Substitutions in a minibinder against flagellar biosynthesis protein FlgN

The target is flagellar biosynthesis protein FlgN from an unclassified Cycloclasticus.

Target sequence: MTANKPKQLIDILQTMVDLSTQFNELLLKEKNALENSNSKLLLDVSTAKKSLAIRLENSTKTAHTFLNNIKLNKGLYGLGDFIKRMKPSDSQRQLTQHWLDIQSLTEANKQLNDANGAIIELNRRHAQRSIDILHGHTGNNNSATYGADGQAMKKRAGRKISVA

Starting binder sequence: MTKEEKEKFINELEASLAFDGLIQIIFDSLLSGLSPEERVELLSSYMKSVKKKDERLKKTGVNTENFEKVLEELEEIFEKLVKSIKS

The two are predicted to dock like this:
């Protein structure tokens, strides 16, 4: 019986693909809103991001529950190996493609979200500098410097260090 | 932009930055195939770090009312995420 339930897993992974695709589209909208200083769109995007994050976590839990029920104890961590060990079939091809799409979209979304965060931090610094000028402040920017240092270290670790 | 509009914009940007950390944990956890317990631990550790930053800001004497509104929103989302993982 459990050997005949690849359709349920296909549907679960399809939902994760759909949610990850919506996340990608939303992060592109966020980038556009940041580039155009569109605060109304930024608010709408922020609300939608919160909803998508919750829905994505719920779909991830659904996947873990299903995999535990078919005794794949490693959950999503073992999903790739599980699919490889299936007999060649249309179901195996669909699962392979969905899992690859989820991983590719998640990596793209992670990079987009990180890039948008850098733009947000730059805009925050610019807006804060404008307020400081209005109040006559000069040379007092302690908290902004702190955040930039942390992000610069993360980006340096994420750079491809090619063997020269 | 007026001064009031700039301050609102800064608050929205601060909220977005704080929420960005939770979203990155969601993506990292999915790519790593982390268990529900591991995901809750990472989210909780992040929330603890944000609360520590609030405590440091209060000690400097700056007005933290806007940041505390951001914390309330972040806490609500954190609780919804944890419920979604555990339910």
């Amino acid at each position: 019986m459990t050997a005949n339930k690849p359709k349920q897993l296909i549907d679960i992974l399809q939902t994760m693909v759909d949610l990850s695709t919506q996340f990608n589209e939303l992060l592109l909208k966020e980038k556009n809103a940041l580039e155009n200083s569109n605060s109304k769109l930024l608010l709408d995007v922020s609300t939608a991001k919160k909803s998508l994050a919750i829905r994505l976590e719920n779909s991830t839990k659904t996947a873990h529950t299903f995999l535990n029920n078919i005794k794949l104890n490693k959950g999503l961590y073992g999903l790739g190996d599980f699919i490889k060990r299936m007999k060649p079939s249309d179901s195996q091809r669909q699962l392979t493609q969905h899992w690859l799409d989820i991983q590719s979209l998640t990596e793209a979304n992670k990079q987009l979200n990180d890039a948008n965060g850098a733009i947000i931090e730059l805009n925050r610094r610019h807006a804060q500098r404008s307020i400081d000028i209005l109040h006559g402040h000069t040379g007092n920017n302690n908290s902004a410097t702190y955040g930039a240092d942390g992000q610069a270290m993360k980006k340096r670790a994420g750079r491809k260090i090619s063997v020269a | 932009m007026t001064k009031e509009e700039k301050e609102k914009f800064i608050n929205e940007l601060e909220a977005s930055l704080a929420f960005d950390g939770l979203i990155q944990i969601i993506f990292d956890s999915l790519l790593s195939g982390l268990s529900p317990e591991e995901r809750v631990e990472l989210l909780s550790s992040y929330m603890k770090s944000v609360k520590k930053k609030d405590e440091r800001l209060k000690k400097t004497g700056v007005n933290t009312e806007n940041f505390e509104k951001v914390l309330e929103e972040l806490e609500e989302i954190f609780e919804k995420l944890v419920k979604s993982i555990k339910s």

All structures and binding outcomes described here come from computation rather than experiment.

When binder Ile23 to Val and Leu31 to His are applied together, binding should persist essentially unchanged. Both lie in helix 1. Val23 still touches target Phe23 but trades Lys49 for Asn113. Leu31 rests against target Gln103, Thr106 and Glu107, whereas His31 hydrogen-bonds to Glu107 and touches Lys110, which may offset the lost packing. The starting design remains the incumbent, the best design so far.

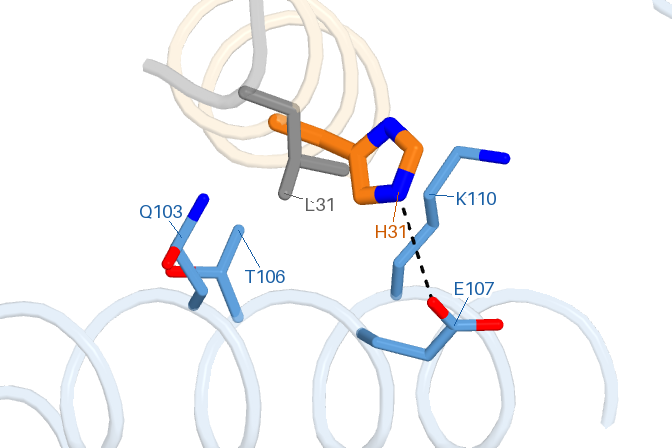
Binder Leu31 to His, with the old side chain in gray, the new one in orange, and target Gln103, Thr106, Glu107 and Lys110 in blue. Each close-up shows one of several predicted models, with close polar atoms joined by dashes; the discussion ignores those that don't recur across predictions.

With Gly33 to Val, in the loop after binder helix 1, predicted binding comes out weaker than for the incumbent. Glycine grazes target His64, Leu76 and Tyr77, while valine grazes only Tyr77. The binder shifts, and its Leu17 loses contact with target Gly117. A branched side chain may restrict a loop that needs the conformational freedom of glycine.

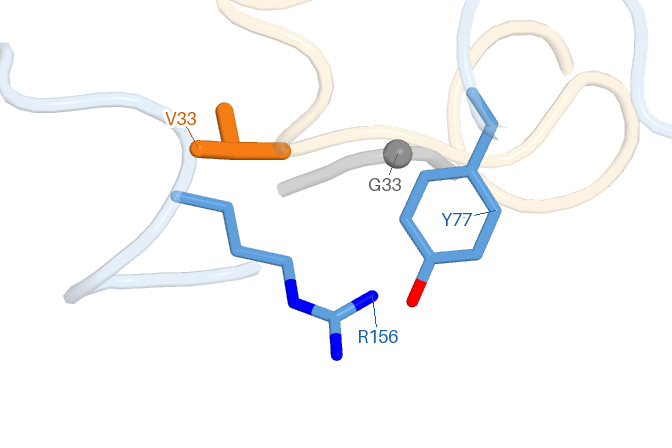
Binder Gly33 to Val, with target Tyr77 and Arg156 and the old binder laid onto the new pose.

For binder Leu31 to Phe, the model reports largely unaltered binding. The ring keeps target Thr106 and exchanges Gln103 and Glu107 for the hydrophobic Leu76, Trp99 and Ile102. Binder Ile26 and Leu30 meanwhile lose target Ala53 and Met16, respectively, so gains and losses may cancel. The incumbent keeps leucine.

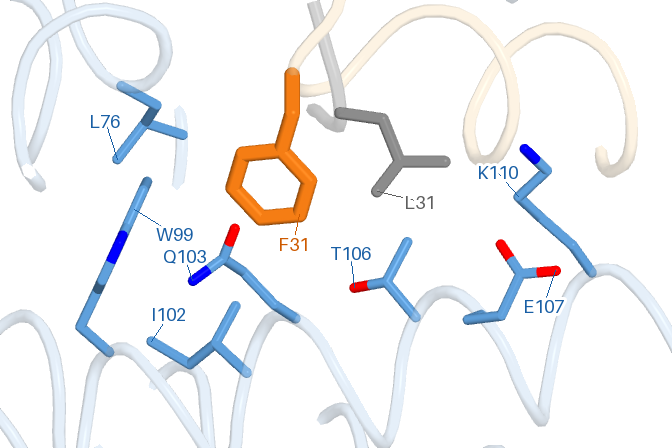
Binder Leu31 to Phe among target residues including Leu76, Trp99, Ile102 and Thr106.

In silico, the affinity of the Arg39 to Tyr mutant declines relative to the incumbent. Arg39, in binder helix 2, forms a salt bridge with target Glu57, whereas tyrosine finds no lasting partner and the binder changes position. The likely cost is the removal of a positive charge facing an acidic side chain.

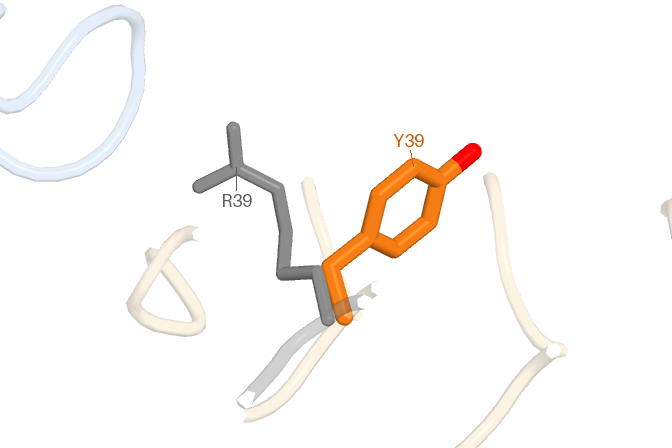
Binder Arg39 to Tyr, with the old binder laid onto the new pose and no target residue near enough to draw.

The mutant combining Leu31 to Val with Ser87 to Leu is predicted to destabilize binding. The shorter Val31 retains target Thr106 but no longer reaches Gln103 or Glu107. At the binder's C terminus, a backbone hydrogen bond from Ser87 to target Lys61 gives way to a glancing contact. Either loss could be responsible.

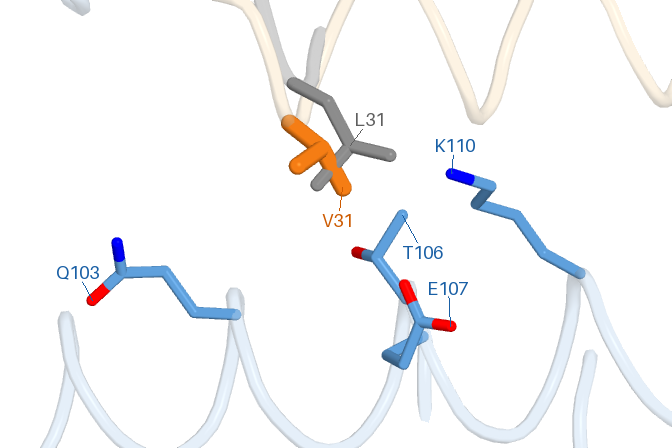
Binder Leu31 to Val, with target Gln103, Thr106, Glu107 and Lys110.

When binder Ile26 to Asn and Leu34 to Ile are applied, binding should weaken sharply. In the incumbent, Ile26 of helix 1 lies against target Ala53 and Glu57, and the backbone of loop residue Leu34 hydrogen-bonds to target His64. The mutant cannot be placed reliably on the target, so its contacts are unknown. A polar amide may suit the packing site poorly, but the loop substitution could also contribute.

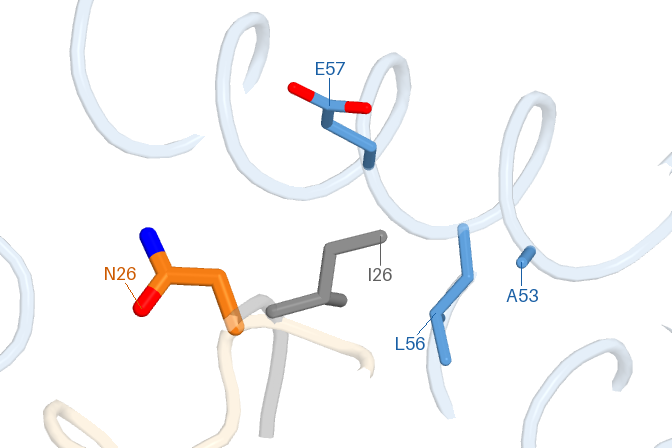
Binder Ile26 to Asn, with target Ala53, Leu56 and Glu57.

With Ile26 to Asp and Leu34 to Ala, computed binding comes out far weaker than for the incumbent. The binder's placement is again uncertain. Aspartate would remove hydrophobic packing and could bring a negative charge close to target Glu57. Both double mutants are consistent with a need for a nonpolar residue at binder position 26, although neither separates it from position 34.

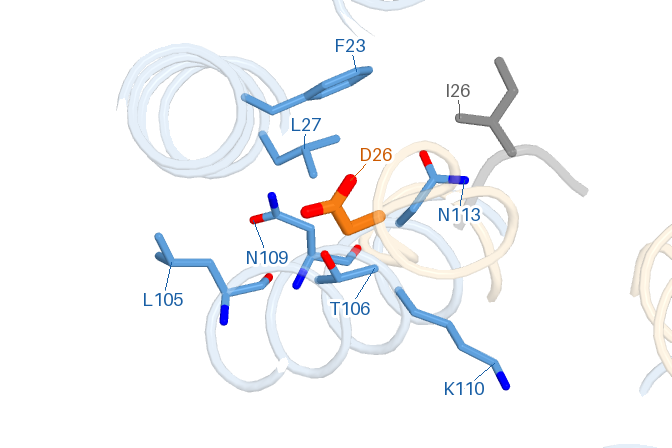
Binder Ile26 to Asp, with the mutant laid onto the earlier pose and target residues including Phe23, Thr106, Asn109 and Lys110.

For Leu22 to Tyr, in binder helix 1, the model reports improved binding. Leucine has no persistent contact with the target, but tyrosine hydrogen-bonds to target Glu57, plausibly because it is longer and carries a hydroxyl donor. The binder also resettles: its Lys6, Glu7 and Phe19 gain target Ser130, Ile131 and Ala53, respectively, while its Ile26 leaves Glu57. The benefit may therefore extend beyond the new bond. This mutant becomes the incumbent.

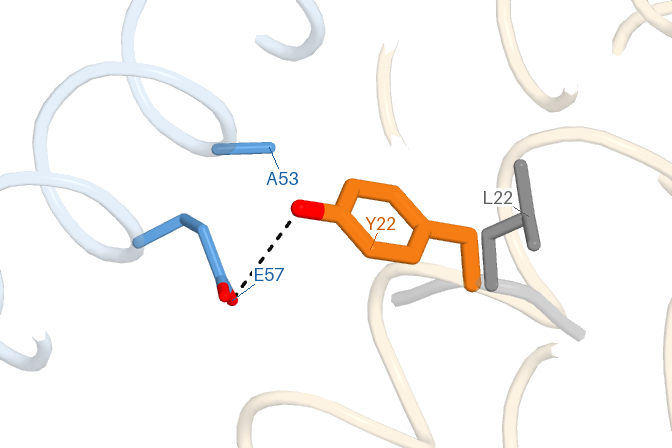
Binder Leu22 to Tyr, with target Ala53 and Glu57.

In silico, the affinity of the mutant carrying Glu7 to Leu and Phe9 to Val falls far below that of the new incumbent. Early in binder helix 1, Glu7 lies against target Ile131 and Phe9 brushes target Ala127. Neither replacement holds a stable contact. The binder moves, and its Gln24 loses a hydrogen bond to the backbone of target Lys110, suggesting that this end of the helix influences how the rest is seated.

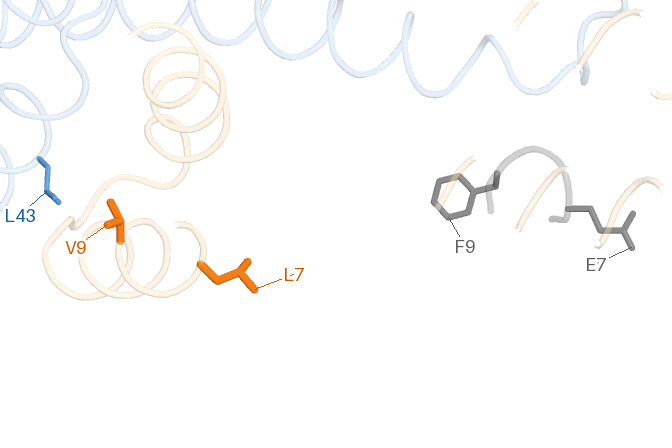
Binder Glu7 to Leu and Phe9 to Val, with target Leu43 and the old binder laid onto the new pose.

The substitution Phe27 to Thr is predicted to be strongly destabilizing for binding. From binder helix 1, Phe27 fits among target Phe23, Thr106, Asn109, Lys110 and Asn113. Threonine reaches only Thr106 and Lys110 and is probably too small to fill the site. New contacts between binder Asp20 and target Asn113 evidently do not compensate.

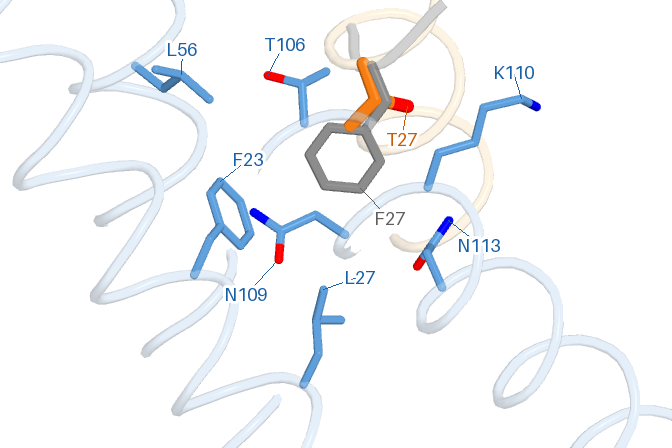
Binder Phe27 to Thr among target residues including Phe23, Thr106, Asn109, Lys110 and Asn113.

When binder Gly33 to Gln is applied, binding should weaken greatly. In this incumbent, Gly33 and target Tyr77 share a hydrogen bond between their backbones. Glutamine only skims Tyr77, the binder shifts, and its Leu34 and Arg39 lose hydrogen bonds to target His64. Since valine and glutamine differ in shape and polarity, the loop may have little tolerance for any side chain here.

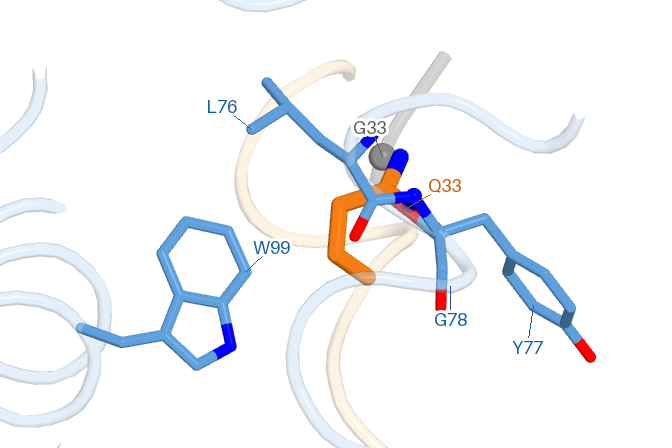
Binder Gly33 to Gln, with target Leu76, Tyr77, Gly78 and Trp99.

For binder Phe27 to Leu, the model reports severely impaired binding. Leucine preserves contact with target Thr106, Asn109 and Lys110 but, like threonine, loses target Phe23 and Asn113. Hydrophobic character alone thus seems insufficient, and the site appears to need the reach and flat face of the phenyl ring.

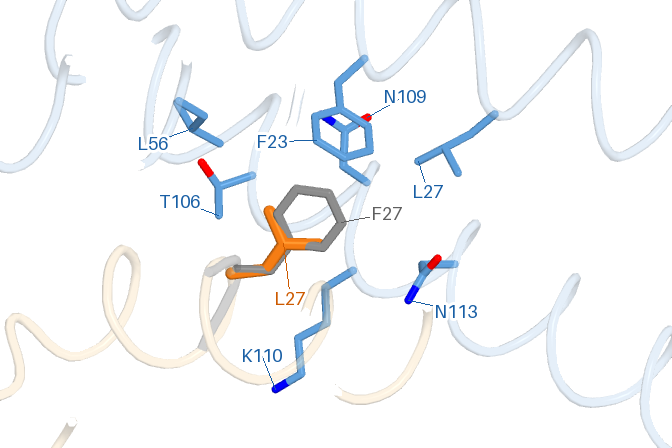
Binder Phe27 to Leu among target residues including Phe23, Thr106, Asn109, Lys110 and Asn113.

In silico, the affinity of the mutant carrying Phe9 to Tyr and Phe27 to Tyr declines steeply relative to the incumbent. Tyr9 replaces a faint contact with target Ala127 by a hydrogen bond to Asn123. Tyr27 keeps target Phe23 and Thr106, adds Leu56 and hydrogen-bonds to Asn109, but loses Lys110 and Asn113. The binder shifts, and its Leu30 and Leu31 give up some packing. Accommodating the hydroxyls may cost more than their bonds return, though neither substitution can be blamed alone.

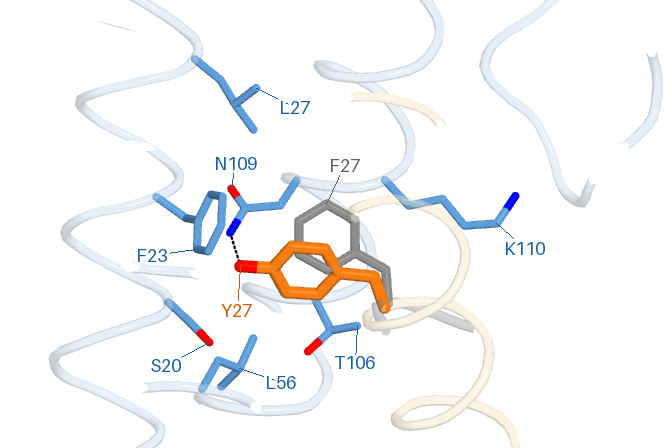
Binder Phe27 to Tyr among target residues including Phe23, Leu56, Thr106 and Asn109.

On its own, binder Leu31 to Val is predicted to destabilize binding heavily. Valine touches target Thr106 and Glu107, just as leucine does in the incumbent, so its own contacts do not explain the result. Elsewhere, binder Leu30 loses target Leu56, and binder Arg39 loses its bond to target His64. Because histidine and phenylalanine are tolerated in the earlier mutants, the short, beta-branched shape of valine may be the difficulty.

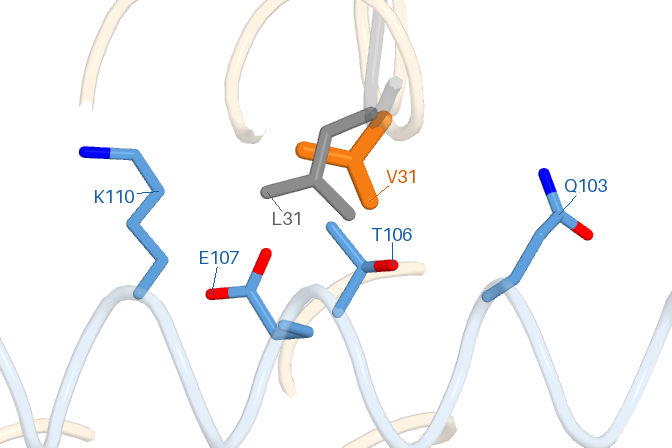
Binder Leu31 to Val beside target Gln103, Thr106, Glu107 and Lys110.

With Lys6 to Leu and Leu13 to Asn, both in binder helix 1, predicted binding comes out stronger than for the incumbent. Leu6 keeps the lysine's contacts with target Ser130 and Ile131 and adds Ala127, a largely nonpolar patch that should suit leucine. Asn13 retains target Ile120 and Arg124 but gives up Asn123. Nearby, binder Phe9 settles against target Asn123 and Ala127, and binder Ile10 gains target Arg124. Closer packing along this stretch may explain the gain, which belongs to the pair. Both substitutions enter the incumbent.

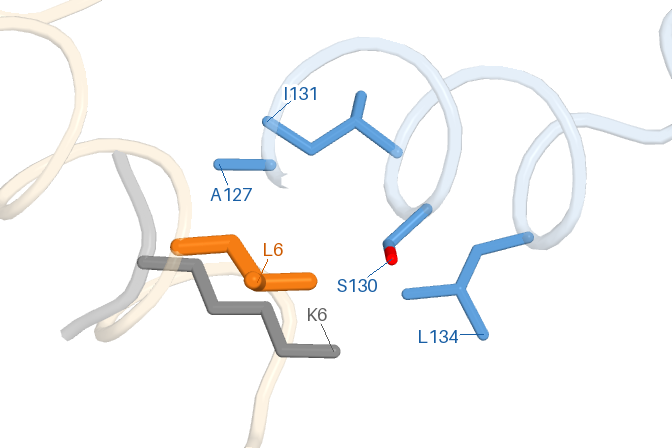
Binder Lys6 to Leu, with target Ala127, Ser130, Ile131 and Leu134.

When Asp28 to Glu is applied in binder helix 1, binding should stay about the same. Both residues form a salt bridge with target Lys110, whose flexible side chain can presumably accommodate either length. The incumbent keeps aspartate.

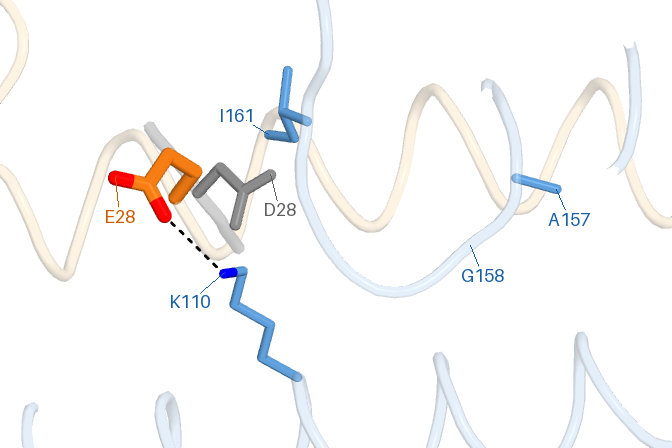
Binder Asp28 to Glu, with target Lys110, Ala157, Gly158 and Ile161.

The best design overall carries Lys6 to Leu, Leu13 to Asn and Leu22 to Tyr. It is predicted to bind better than the starting design, and its interface is modelled with confidence.

Final binder sequence: MTKEELEKFINENEASLAFDGYIQIIFDSLLSGLSPEERVELLSSYMKSVKKKDERLKKTGVNTENFEKVLEELEEIFEKLVKSIKS

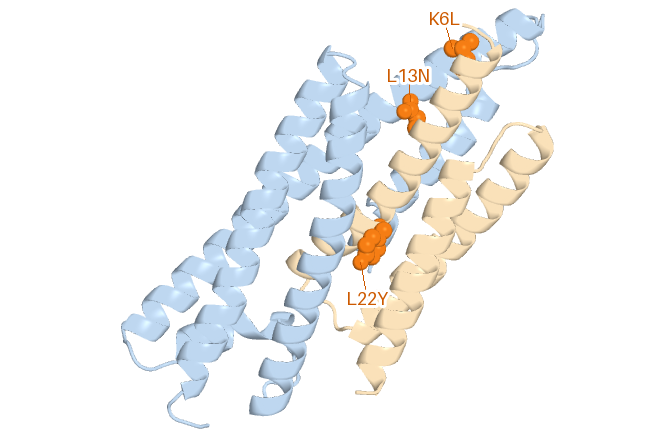
The whole final complex, with the target in pale blue, the binder in pale orange and the side chains that differ from the start as orange spheres.

The predictions favor a binder whose first helix carries most of the interface. They prefer phenylalanine at position 27, reaching target Phe23, and leucine at 31 against target Thr106, with phenylalanine an apparent alternative there. Isoleucine at 26 probably supplies useful nonpolar packing on target Ala53 and Leu56. Toward the N terminus, binder Leu6 and Asn13 are favored as a pair, lying with Phe9 and Ile10 along the target helix from Ile120 to Ile131.

The favored polar contacts are a tyrosine hydroxyl at binder position 22 and an arginine at 39, both directed at target Glu57, and either acidic residue at 28, opposite target Lys110. In the binder loop near target His64 and Tyr77, position 33 is best left as glycine.

The predictions argue against smaller side chains at binder position 27, valine at 31, added bulk at 33 and loss of the charge at 39. Polar residues at 26, tyrosine at 27 and replacement of Phe9 are also suspect, although that evidence comes only from double mutants. An added hydrogen bond does not by itself ensure better predicted binding, and is best judged together with the packing around it.